# Fitting an antibody to a UPF0506 protein from Digenea

A loop glutamate, flanked by an aspartate and a tyrosine, marks the site addressed here on the UPF0506 domain-containing protein from Digenea. The binder is an antibody Fv. All structures and binding changes come from computer prediction and its scoring of the interface, with nothing measured at the bench.

Target sequence: MQFTQTTSIFTALLMLLVVSNTERCGQLGEKCSRFYKDQLPCCWPNKCQQVDEYTGKCVTCIKTDEFCVDSSECCSKSCHLYLCT

Starting design: VH: EVQLVESGGGLVQPGGSLRLSCAASGFEYALHFDHWVRQAPGKGLEWVGALGLRDRTHYNSNLKSRFTISRDTSKNTVYLQMNSLRAEDTAVYYCARREFTKRGPSKLYWGQGTLVTVSS VL: DIQMTQSPSSLSASVGDRVTITCRASESIGSWLSWYQQKPGKAPKLLIYNADSLESGVPSRFSGSGSGTDFTLTISSLQPEDFATYYCKQDYRSSRTFGQGTKVEIK

Modelled complex:
């Protein structure tokens, strides 16, 4: 009972915060870029997985063989030579 | 020293096939994107396609049905397979590589080009 | 595909002139535009990426501006080595497209 109401309230608050912040960050699945500064950053704690040369997609964690700089951003929690392992 | 060298161009009959190669050497970064760009004699540039991480490809929508980009990592070579060739595919074909560092894009490198002539 | 239209198709200018070339996209492409220089018999050379970012090793007399559908390449003081054809390319859609080119001739 409490969990259902609490989850709904948190979900509603997150939706309101995103709207009130005038699209300051990208949602899951939205376009981003790690290299081009005119793109919206992904909403924390999501990561920008670079998909092609210019753009990426906001994800919860970066997949194996995708570009990383930090192990914490990989689904595997392992970044080696700038690729998630 | 960084180098890209195209090969495999030549004369081919309409309806034929040809595979171009782009041999890369001297590159040091894991994140890179490779391109094929062509130019018909006396004409402008036409982007053919690109190959990136996890062998993801993107193609010129008009060429997608006939052209395939692939690579052999063990040879550090990118390929352009061209099928059902037409006279309009006559062009110089360039390969190019865009490397990325953690800070962003580095230099875009080009090969010298290889000529494909599609003629009876 | 997004059509890229350059203007003018050709121009003649003197050394030292300010030269402006425009590129118009058939739909909004944000800042996803690059500019290339090509001299006869040579591979293209990237000048500007992401509309206004100067490629390493490119002289500072080259600059880019614009967003959305209208973009400009500017050469602040034309040099003899700037005789070339210039192309824009949209990088927004999976199928990238070049403009038709602008030939710059030195008087």
């Amino acid at each position: 009972m409490q969990f259902t109401q609490t989850t709904s309230i948190f979900t509603a608050l997150l939706m309101l915060l995103v709207v009130s912040n005038t699209e300051r960050c990208g949602q899951l699945g939205e376009k981003c870029s790690r290299f081009y500064k005119d793109q919206l950053p992904c909403c924390w704690p999501n990561k920008c997985q670079q998909v092609d040369e210019y753009t990426g997609k906001c994800v919860t964690c970066i997949k194996t063989d995708e570009f990383c700089v930090d192990s914490s951003e990989c689904c595997s929690k392992s970044c080696h030579l700038y690729l998630c392992t | 020293e960084v180098q890209l060298v195209e090969s495999g161009g030549g004369l081919v009959q309409p309806g034929g096939s040809l595979r171009l190669s782009c041999a890369a050497s001297g590159f040091e970064y894991a994140l890179h994107f490779d391109h094929w760009v062509r130019q018909a004699p006396g004409k402008g540039l036409e982007w053919v396609g690109a190959l990136g991480l996890r062998d993801r490809t993107h193609y010129n929508s008009n060429l997608k049905s006939r052209f395939t980009i692939s690579r052999d990592t063990s040879k550090n070579t990118v390929y352009l397979q061209m099928n059902s060739l037409r006279a309009e595919d006559t062009a110089v074909y360039y390969c190019a590589r865009r490397e990325f560092t953690k800070r962003g894009p580095s230099k875009l490198y080009w090969g010298q080009g290889t000529l494909v002539t599609v003629s009876s | 595909d997004i059509q890229m239209t350059q203007s003018p198709s050709s121009l003649s200018a003197s050394v030292g002139d300010r030269v402006t070339i425009t590129c118009r996209a058939s739909e909004s492409i944000g800042s996803w535009l690059s500019w290339y220089q090509q001299k006869p018999g040579k591979a293209p050379k990237l000048l500007i990426y992401n509309a206004d970012s100067l490629e390493s090793g490119v002289p500072s007399r080259f600059s880019g501006s614009g967003s959305g559908t209208d973009f400009t390449l500017t050469i602040s003081s034309l040099q003899p080595e700037d005789f070339a054809t210039y192309y824009c390319k949209q990088d927004y859609r999976s199928s990238r497209t070049f403009g038709q080119g602008t030939k710059v001739e030195i008087k």

Antibody residues are marked HC (heavy chain) or LC (light chain) and numbered sequentially along each chain; unmarked residues are the target's. Each variant is made from, and compared with, the best so far, called the working design.

## HC R56V + HC F100E + HC G104L + LC N50G

HC Arg56 grips Val51 and forms a salt bridge with Glu66, HC Phe100 lies against Phe35 and Glu53, HC Gly104 grazes Phe35, and LC Asn50 meets Tyr36. What does replacing them do?

The variant comes out behind in the prediction, with no reliable placement. Removing a salt-bridge partner and putting an acid near Glu53 are both plausible costs.

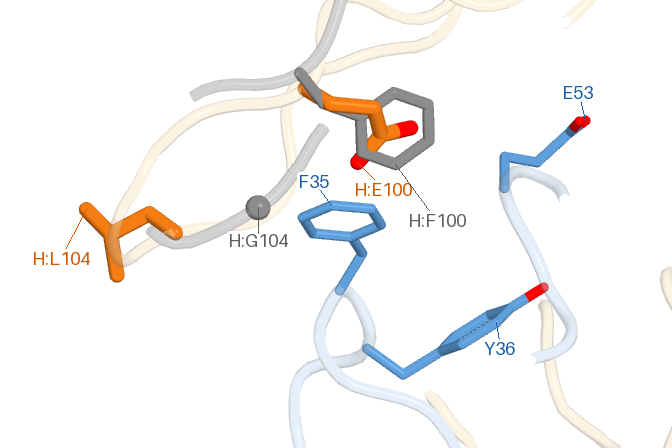
HC F100E + HC G104L near Phe35, Tyr36 and Glu53, with old side chains gray, new ones orange and target residues blue. In every panel, a dashed line is a polar contact in that particular model; the text follows the consensus of the predictions, so the two can differ.

## HC L31F + HC H58Q + HC R98Y

HC Leu31 touches Phe35 and Phe67, HC His58 touches Asp52, and HC Arg98 touches Glu53. How do two aromatics and an amide compare?

The score is about level, so the working design stays. HC Phe31 keeps the same partners, HC Gln58 hydrogen-bonds to Asp52, and HC Tyr98 meets Glu53 and Tyr54. These positions seem to allow some latitude.

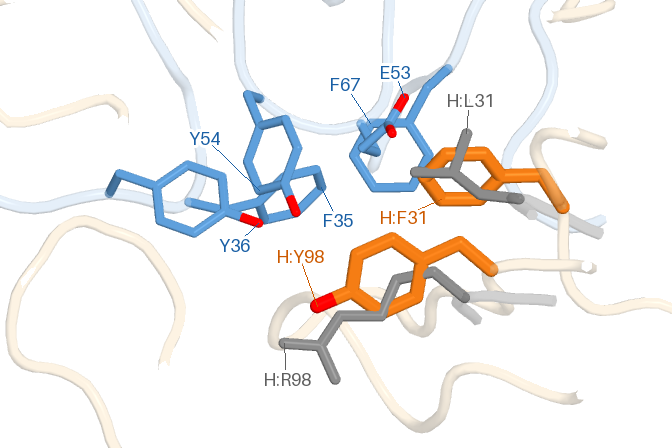
HC L31F + HC R98Y with Phe35, Glu53, Tyr54 and Phe67.

## HC A30V + HC K102S + LC W32A

HC Ala30 brushes Leu81, HC Lys102 skims Phe35, Phe67, Val69 and Tyr82, and LC Trp32 spreads across Tyr36, Gln39, Tyr54 and Thr55. What follows from this redistribution of bulk?

The modelled interaction gets stronger, and all three swaps are kept. HC Ser102 settles against Tyr82 and HC Val30 brushes Leu81 and Leu83, while LC Ala32 has no consistent partner. Taking a charge off a hydrophobic patch may help, and the tryptophan's broad contact proves dispensable here.

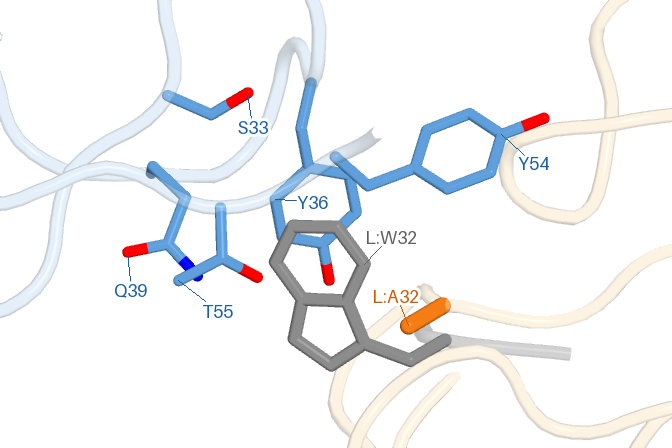
LC W32A beside Tyr36, Gln39, Tyr54 and Thr55.

## HC F33R + HC R54H + LC I29D + LC D91I

HC Phe33 covers Asp52 and Glu53. HC Arg54 bonds to the Thr64 backbone, touches Asp65 and pairs with Glu66. LC Asp91 meets Tyr54, and LC Ile29 has no regular contact. How does rearranging the charges fare?

It is far inferior by the score, and the complex cannot be placed with confidence. Arginine looks complementary to Asp52 and Glu53, but a ring may fit there better. The aspartate could also disturb LC CDR1.

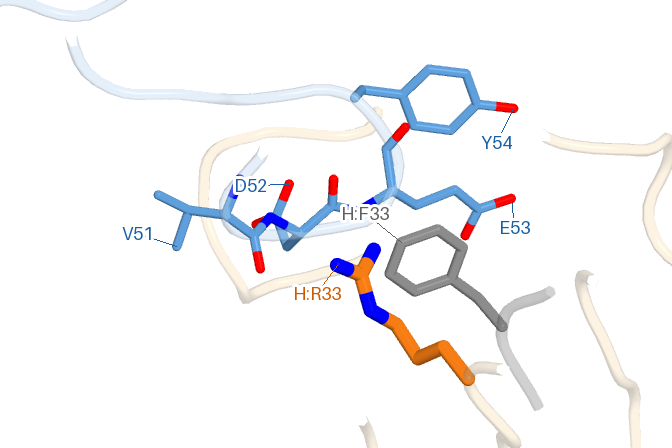
HC F33R, laid onto the earlier design's pose, near Asp52, Glu53 and Tyr54.

## HC R54G + HC F100L

HC Arg54 engages Thr64 through Glu66, and HC Phe100 meets Phe35 and Glu53. What happens when both shrink?

The modelled interaction weakens. HC Gly54 only grazes Asp65, and although HC Leu100 reaches Phe35 and Phe67, HC Leu31 loses both. Glycine offers no polar side chain to replace the arginine, and leucine may rearrange the hydrophobic contacts unhelpfully.

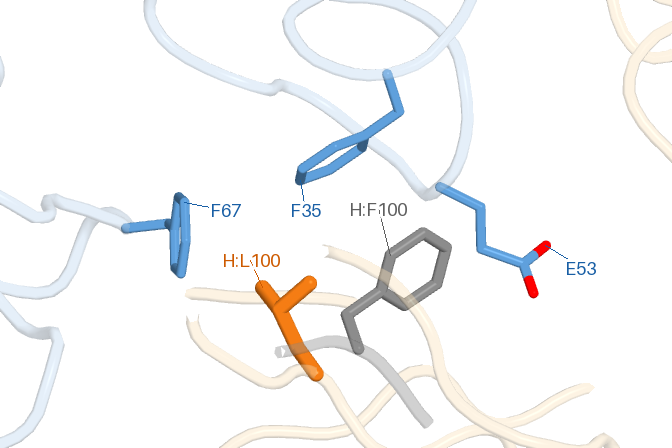
HC F100L with Phe35, Glu53 and Phe67.

## HC F100K + LC D52P

HC Phe100 borders both Phe35 and Glu53, while LC Asp52 forms a salt bridge with Lys37. How do lysine and proline serve?

This variant falls far behind in the prediction and finds no dependable pose. Lysine may be a poor neighbour for Phe35, and proline both removes a charge partner and constrains LC CDR2.

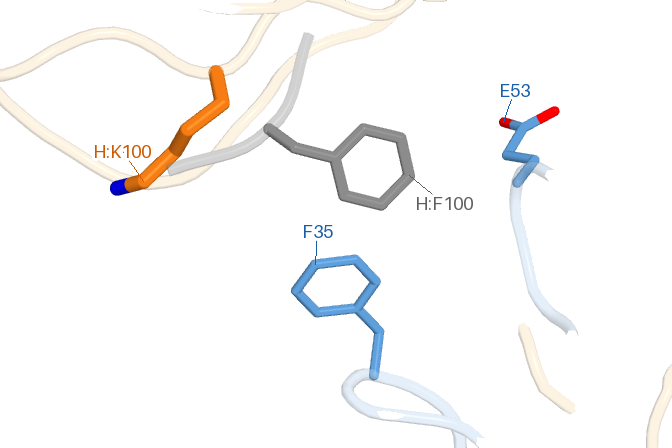
HC F100K, laid onto the earlier design's pose, beside Phe35 and Glu53.

## HC F33Y + HC G52Y + HC R54S + HC P105L

HC Phe33 covers Asp52 and Glu53, HC Gly52 has no lasting contact, HC Arg54 holds Thr64 through Glu66, and HC Pro105 now just brushes Phe35. What comes of enlarging three and shortening the arginine?

The result is superior by the score and becomes the working design. HC Tyr33 adds Phe35, HC Tyr52 rests on Asp52, and HC Leu105 spans Phe35, Tyr36 and Glu53. HC Ser54 hydrogen-bonds to Glu66 and the Asp65 backbone. Filling empty space while keeping a polar partner for the acids probably helps, though no single swap can be credited.

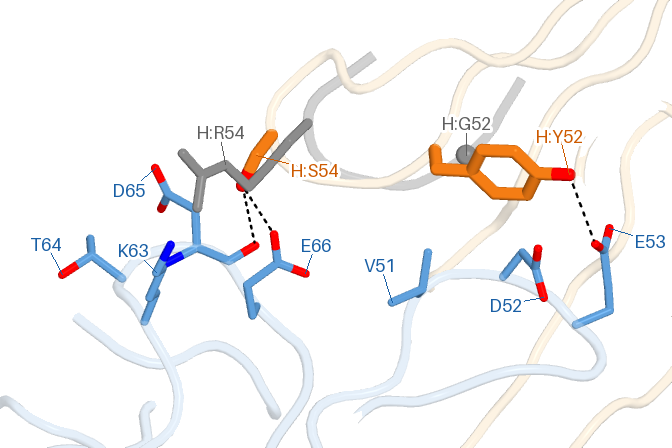
HC R54S + HC G52Y near Asp52, Thr64, Asp65 and Glu66.

## HC H58R + LC D91E

By now HC His58 only skims Val51 and Asp52, and LC Asp91 skims Tyr54. Do longer side chains matter at these margins?

The pair comes out ahead in the prediction and is carried forward. HC Arg58 grazes Val51, and LC Glu91 grazes Glu53 and Tyr54. Such faint contacts do not explain the gain.

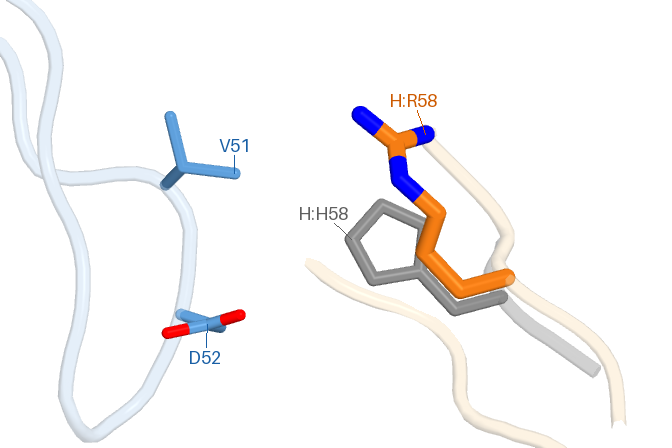
HC H58R beside Val51 and Asp52.

## LC Y49E + LC R96K

The framework residue LC Tyr49 no longer has a steady partner, while LC Arg96 forms salt bridges with Asp52 and Glu53. What do glutamate and lysine bring?

The modelled interaction strengthens, and both swaps join the working design. LC Glu49 lies against Tyr36 and hydrogen-bonds to it, while LC Lys96 keeps only the Asp52 bridge. The new bond may outweigh that loss and the disappearance of the HC Ser54 hydrogen bonds.

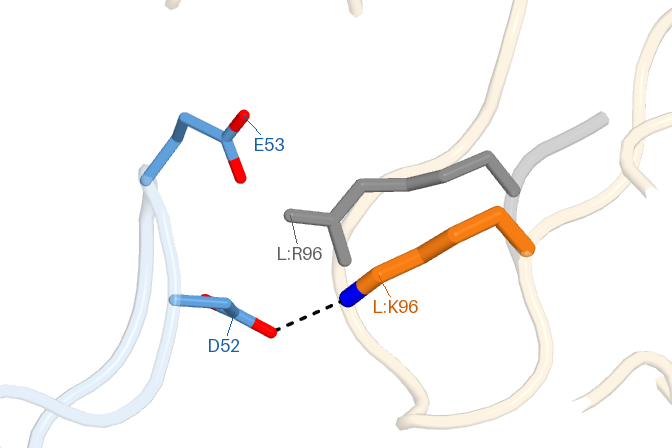
LC R96K with Asp52 and Glu53.

## HC L105I + LC N50D

HC Leu105 spans Phe35, Tyr36 and Glu53. LC Asn50 touches Tyr36 and Tyr54, with a backbone hydrogen bond to the latter. How do close chemical relatives perform?

They are far inferior by the score. HC Ile105 misses Tyr36, LC Asp50 keeps the backbone bond but no longer nestles against Tyr54, and LC Glu91 ends up near the like-charged Glu53. Altered branching and extra negative charge could each be responsible.

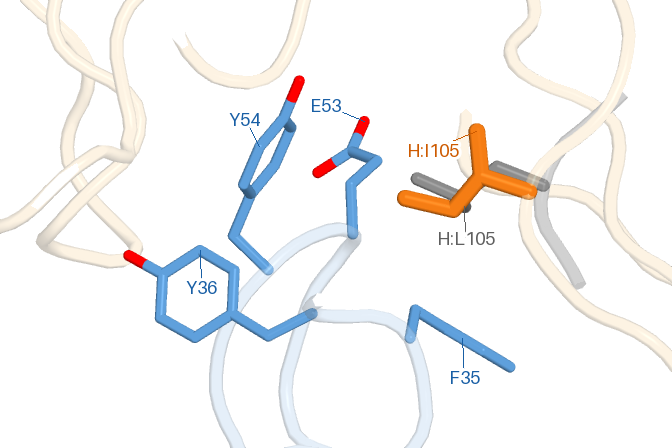
HC L105I among Phe35, Tyr36, Glu53 and Tyr54.

## HC L31F + HC Y52R + HC L105M

HC Leu31 sits against Phe67, Tyr82 and Leu83, HC Tyr52 against Asp52, and HC Leu105 against Phe35, Tyr36 and Glu53. What does this trio of swaps do?

The modelled interaction becomes much weaker. The pose shifts as HC Arg52 pairs with Glu66, and HC Leu53 loses Glu66 and Phe67. HC Phe31 gives up Tyr82, and HC Met105 gives up Glu53. The new salt bridge may come at the expense of the overall fit.

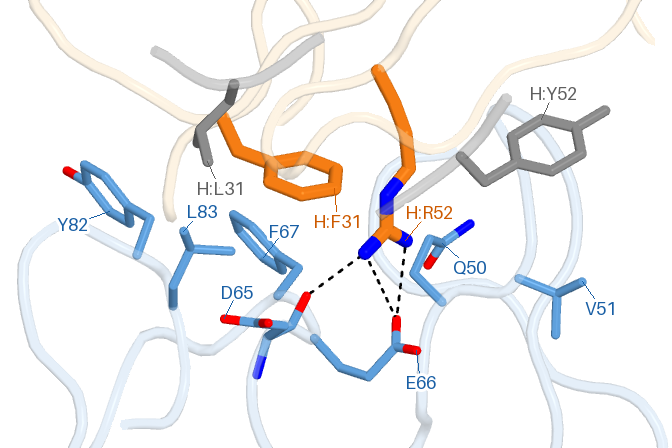
HC L31F + HC Y52R near Glu66, Phe67, Tyr82 and Leu83.

## HC L53Y + LC K96Y

HC Leu53 leans on Glu66 and Phe67, and LC Lys96 pairs with Asp52. How does tyrosine do in both places?

The variant lands far behind in the prediction, without a trustworthy pose. One tyrosine removes the positive charge facing Asp52, and the other may crowd Phe67.

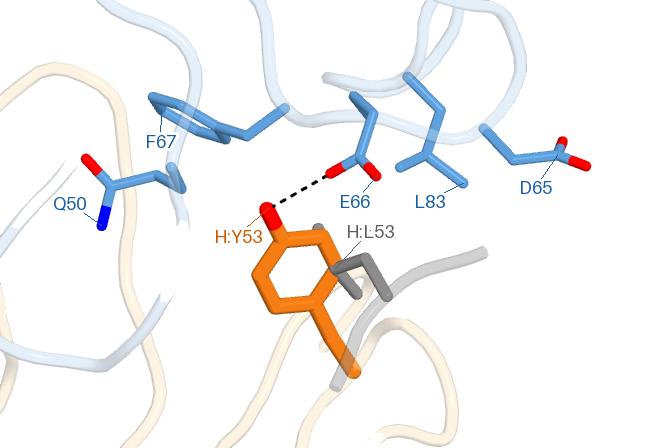
HC L53Y near Asp65, Glu66, Phe67 and Leu83.

## HC Y33F + LC E49D + LC N50S + LC Y92N

HC Tyr33 covers Asp52 and Glu53, LC Glu49 bonds to Tyr36, LC Asn50 meets Tyr36 and Tyr54, and LC Tyr92 holds Lys31. What is the effect of trimming all four?

The modelled interaction is essentially unchanged, and the swaps are not kept. HC Phe33 still covers both acids, suggesting the hydroxyl is optional. LC Asp49 and LC Ser50 leave Tyr36, but LC Ser31 and LC Ala32 gain backbone bonds to it, perhaps compensating. LC Asn92 hydrogen-bonds to Lys31.

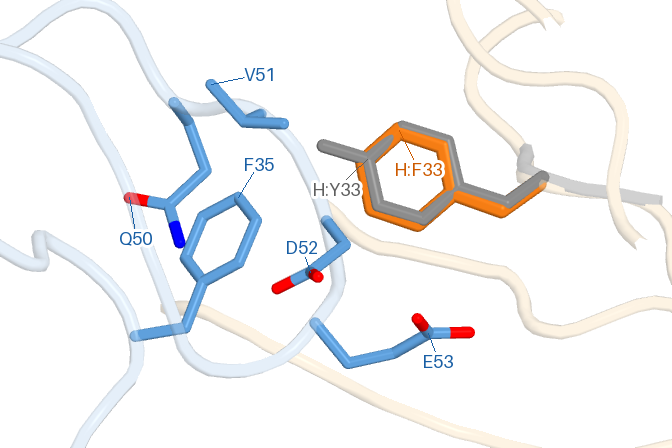
HC Y33F with Phe35, Asp52 and Glu53.

## HC L53D + HC F100Y + HC G104Q + LC Y92G

HC Leu53 meets Glu66 and Phe67, HC Phe100 meets Phe35 and Phe67, HC Gly104 grazes Phe35, and LC Tyr92 holds Lys31. How does a more polar surface fare?

By the score it is far inferior, and no convincing complex emerges. An aspartate beside Glu66 invites repulsion, and polar groups may suit the phenylalanine patch poorly.

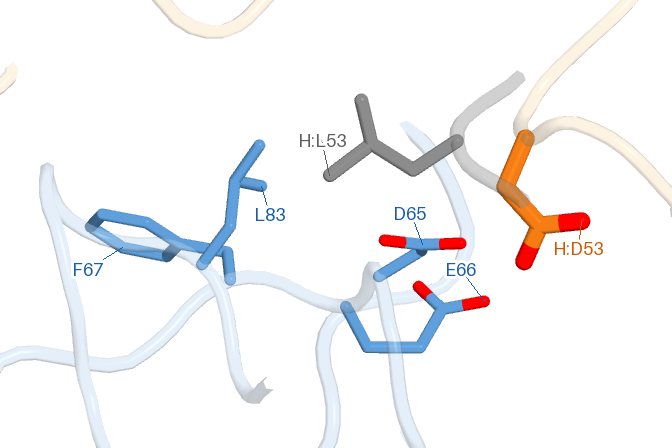
HC L53D, laid onto the earlier design's pose, near Asp65, Glu66 and Phe67.

## HC F100V + HC S102L + HC G104R

In HC CDR3, HC Phe100 touches Phe35 and Phe67, HC Ser102 touches Tyr82, and HC Gly104 skims Phe35. What follows from reshaping this loop?

The modelled interaction gets much weaker. HC Val100 keeps both partners, HC Leu102 adds Val69, and HC Arg104 still only skims Phe35. However, HC Leu105 loses Tyr36 and HC Leu53 loses Glu66. The loop may depend on its large ring and flexible glycine to sit properly.

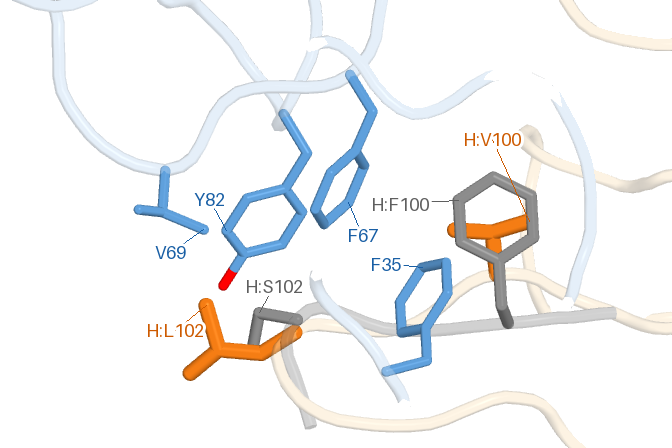
HC S102L + HC F100V with Phe35, Phe67, Val69 and Tyr82.

## HC Y33R + HC Y52Q

HC Tyr33 and HC Tyr52 both rest on Asp52, and the former also covers Glu53. How do flexible hydrogen-bond donors compare?

They come out far behind in the prediction, with the pose left uncertain. As with the earlier HC Arg33, opposite charge seems not to replace a ring's flat surface.

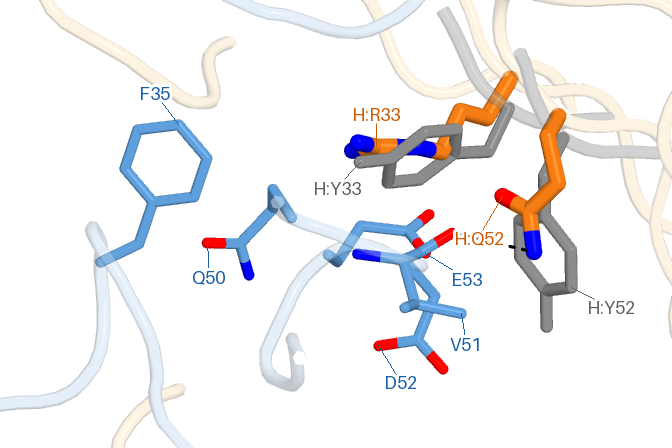
HC Y33R + HC Y52Q near Val51, Asp52 and Glu53.

## HC Y33F + HC L53F + HC R98D + HC L105K

HC Tyr33, HC Arg98 and HC Leu105 surround Glu53, while HC Leu53 meets Glu66 and Phe67. What happens when all four change?

The variant is far inferior by the score. HC Phe33 keeps its contacts and HC Phe53 adds Leu83, but HC Asp98 sets a like charge beside Glu53, and HC Lys105 retains only Tyr36. Repulsion and lost hydrophobic contact are the likely costs.

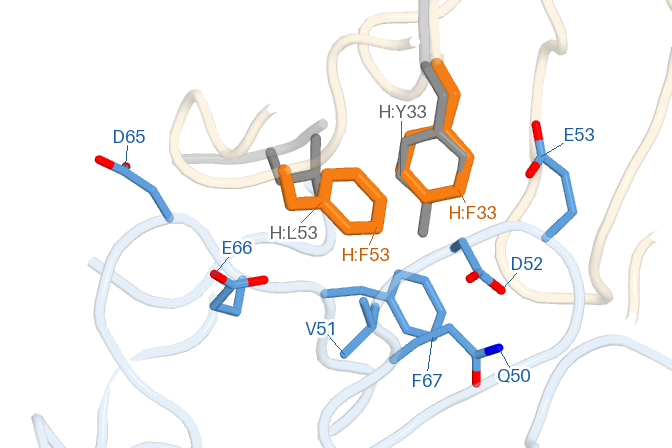
HC L53F + HC Y33F with Asp52, Glu53, Glu66 and Phe67.

## HC H35N + HC L105W + LC S31W + LC K96R

HC His35 hydrogen-bonds to Glu53, HC Leu105 spans Phe35, Tyr36 and Glu53, LC Ser31 brushes Asp38 and Tyr54, and LC Lys96 pairs with Asp52. Where does this combination land?

The modelled interaction is far weaker. LC Trp31 engages Tyr36, Lys37 and Asp38, and LC Arg96 bridges Asp52 and Glu53. Yet HC Asn35 only grazes Glu53, HC Arg98 loses it, and HC Trp105 keeps just Phe35. The added contacts apparently cannot offset this disruption at the centre.

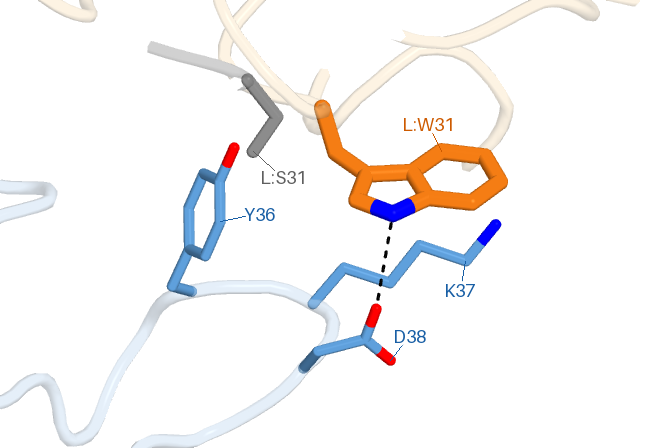
LC S31W beside Tyr36, Lys37 and Asp38.

## What the predictions favor

The best design is the working design reached with LC Y49E + LC R96K. It is far superior to the start by the score, and its interface is confidently predicted.

Final design: VH: EVQLVESGGGLVQPGGSLRLSCAASGFEYVLHYDHWVRQAPGKGLEWVGALYLSDRTRYNSNLKSRFTISRDTSKNTVYLQMNSLRAEDTAVYYCARREFTSRGLSKLYWGQGTLVTVSS VL: DIQMTQSPSSLSASVGDRVTITCRASESIGSALSWYQQKPGKAPKLLIENADSLESGVPSRFSGSGSGTDFTLTISSLQPEDFATYYCKQEYRSSKTFGQGTKVEIK

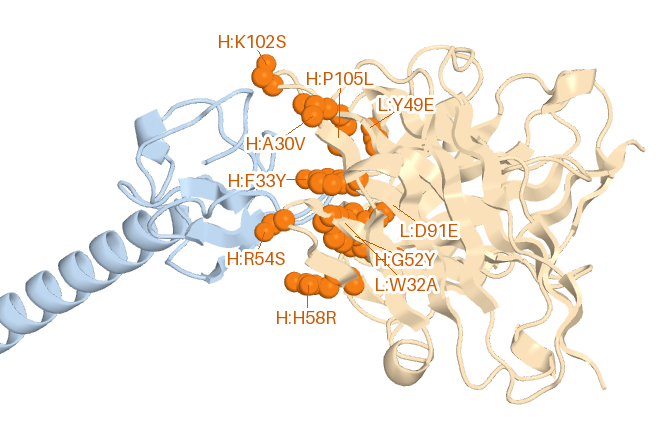
The whole final complex, with the target pale blue, the binder pale orange and side chains that differ from the start as orange spheres.

Around Asp52 and Glu53, the predictions favor aromatic rings at HC 33 and HC 52, a hydrogen bond from HC His35, and positive charge at LC 96. For the hydrophobic stretch of Phe35, Phe67, Tyr82 and Leu83, they favor HC Leu31, HC Leu53, HC Phe100 and a small HC Ser102, with HC Leu105 linking Phe35 to Tyr36 and Glu53. Polar partners complete the interface: HC Arg56 for Val51 and Glu66, HC Ser54 by Asp65, and LC Glu49 and LC Asn50 for Tyr36 and Tyr54.

The predictions argue against arginine at HC 33, acids at HC 53 or HC 98, and replacing HC Leu53, HC Phe100, HC Gly104 or HC Leu105. Since the swaps all came in groups, these preferences are inferences from combinations.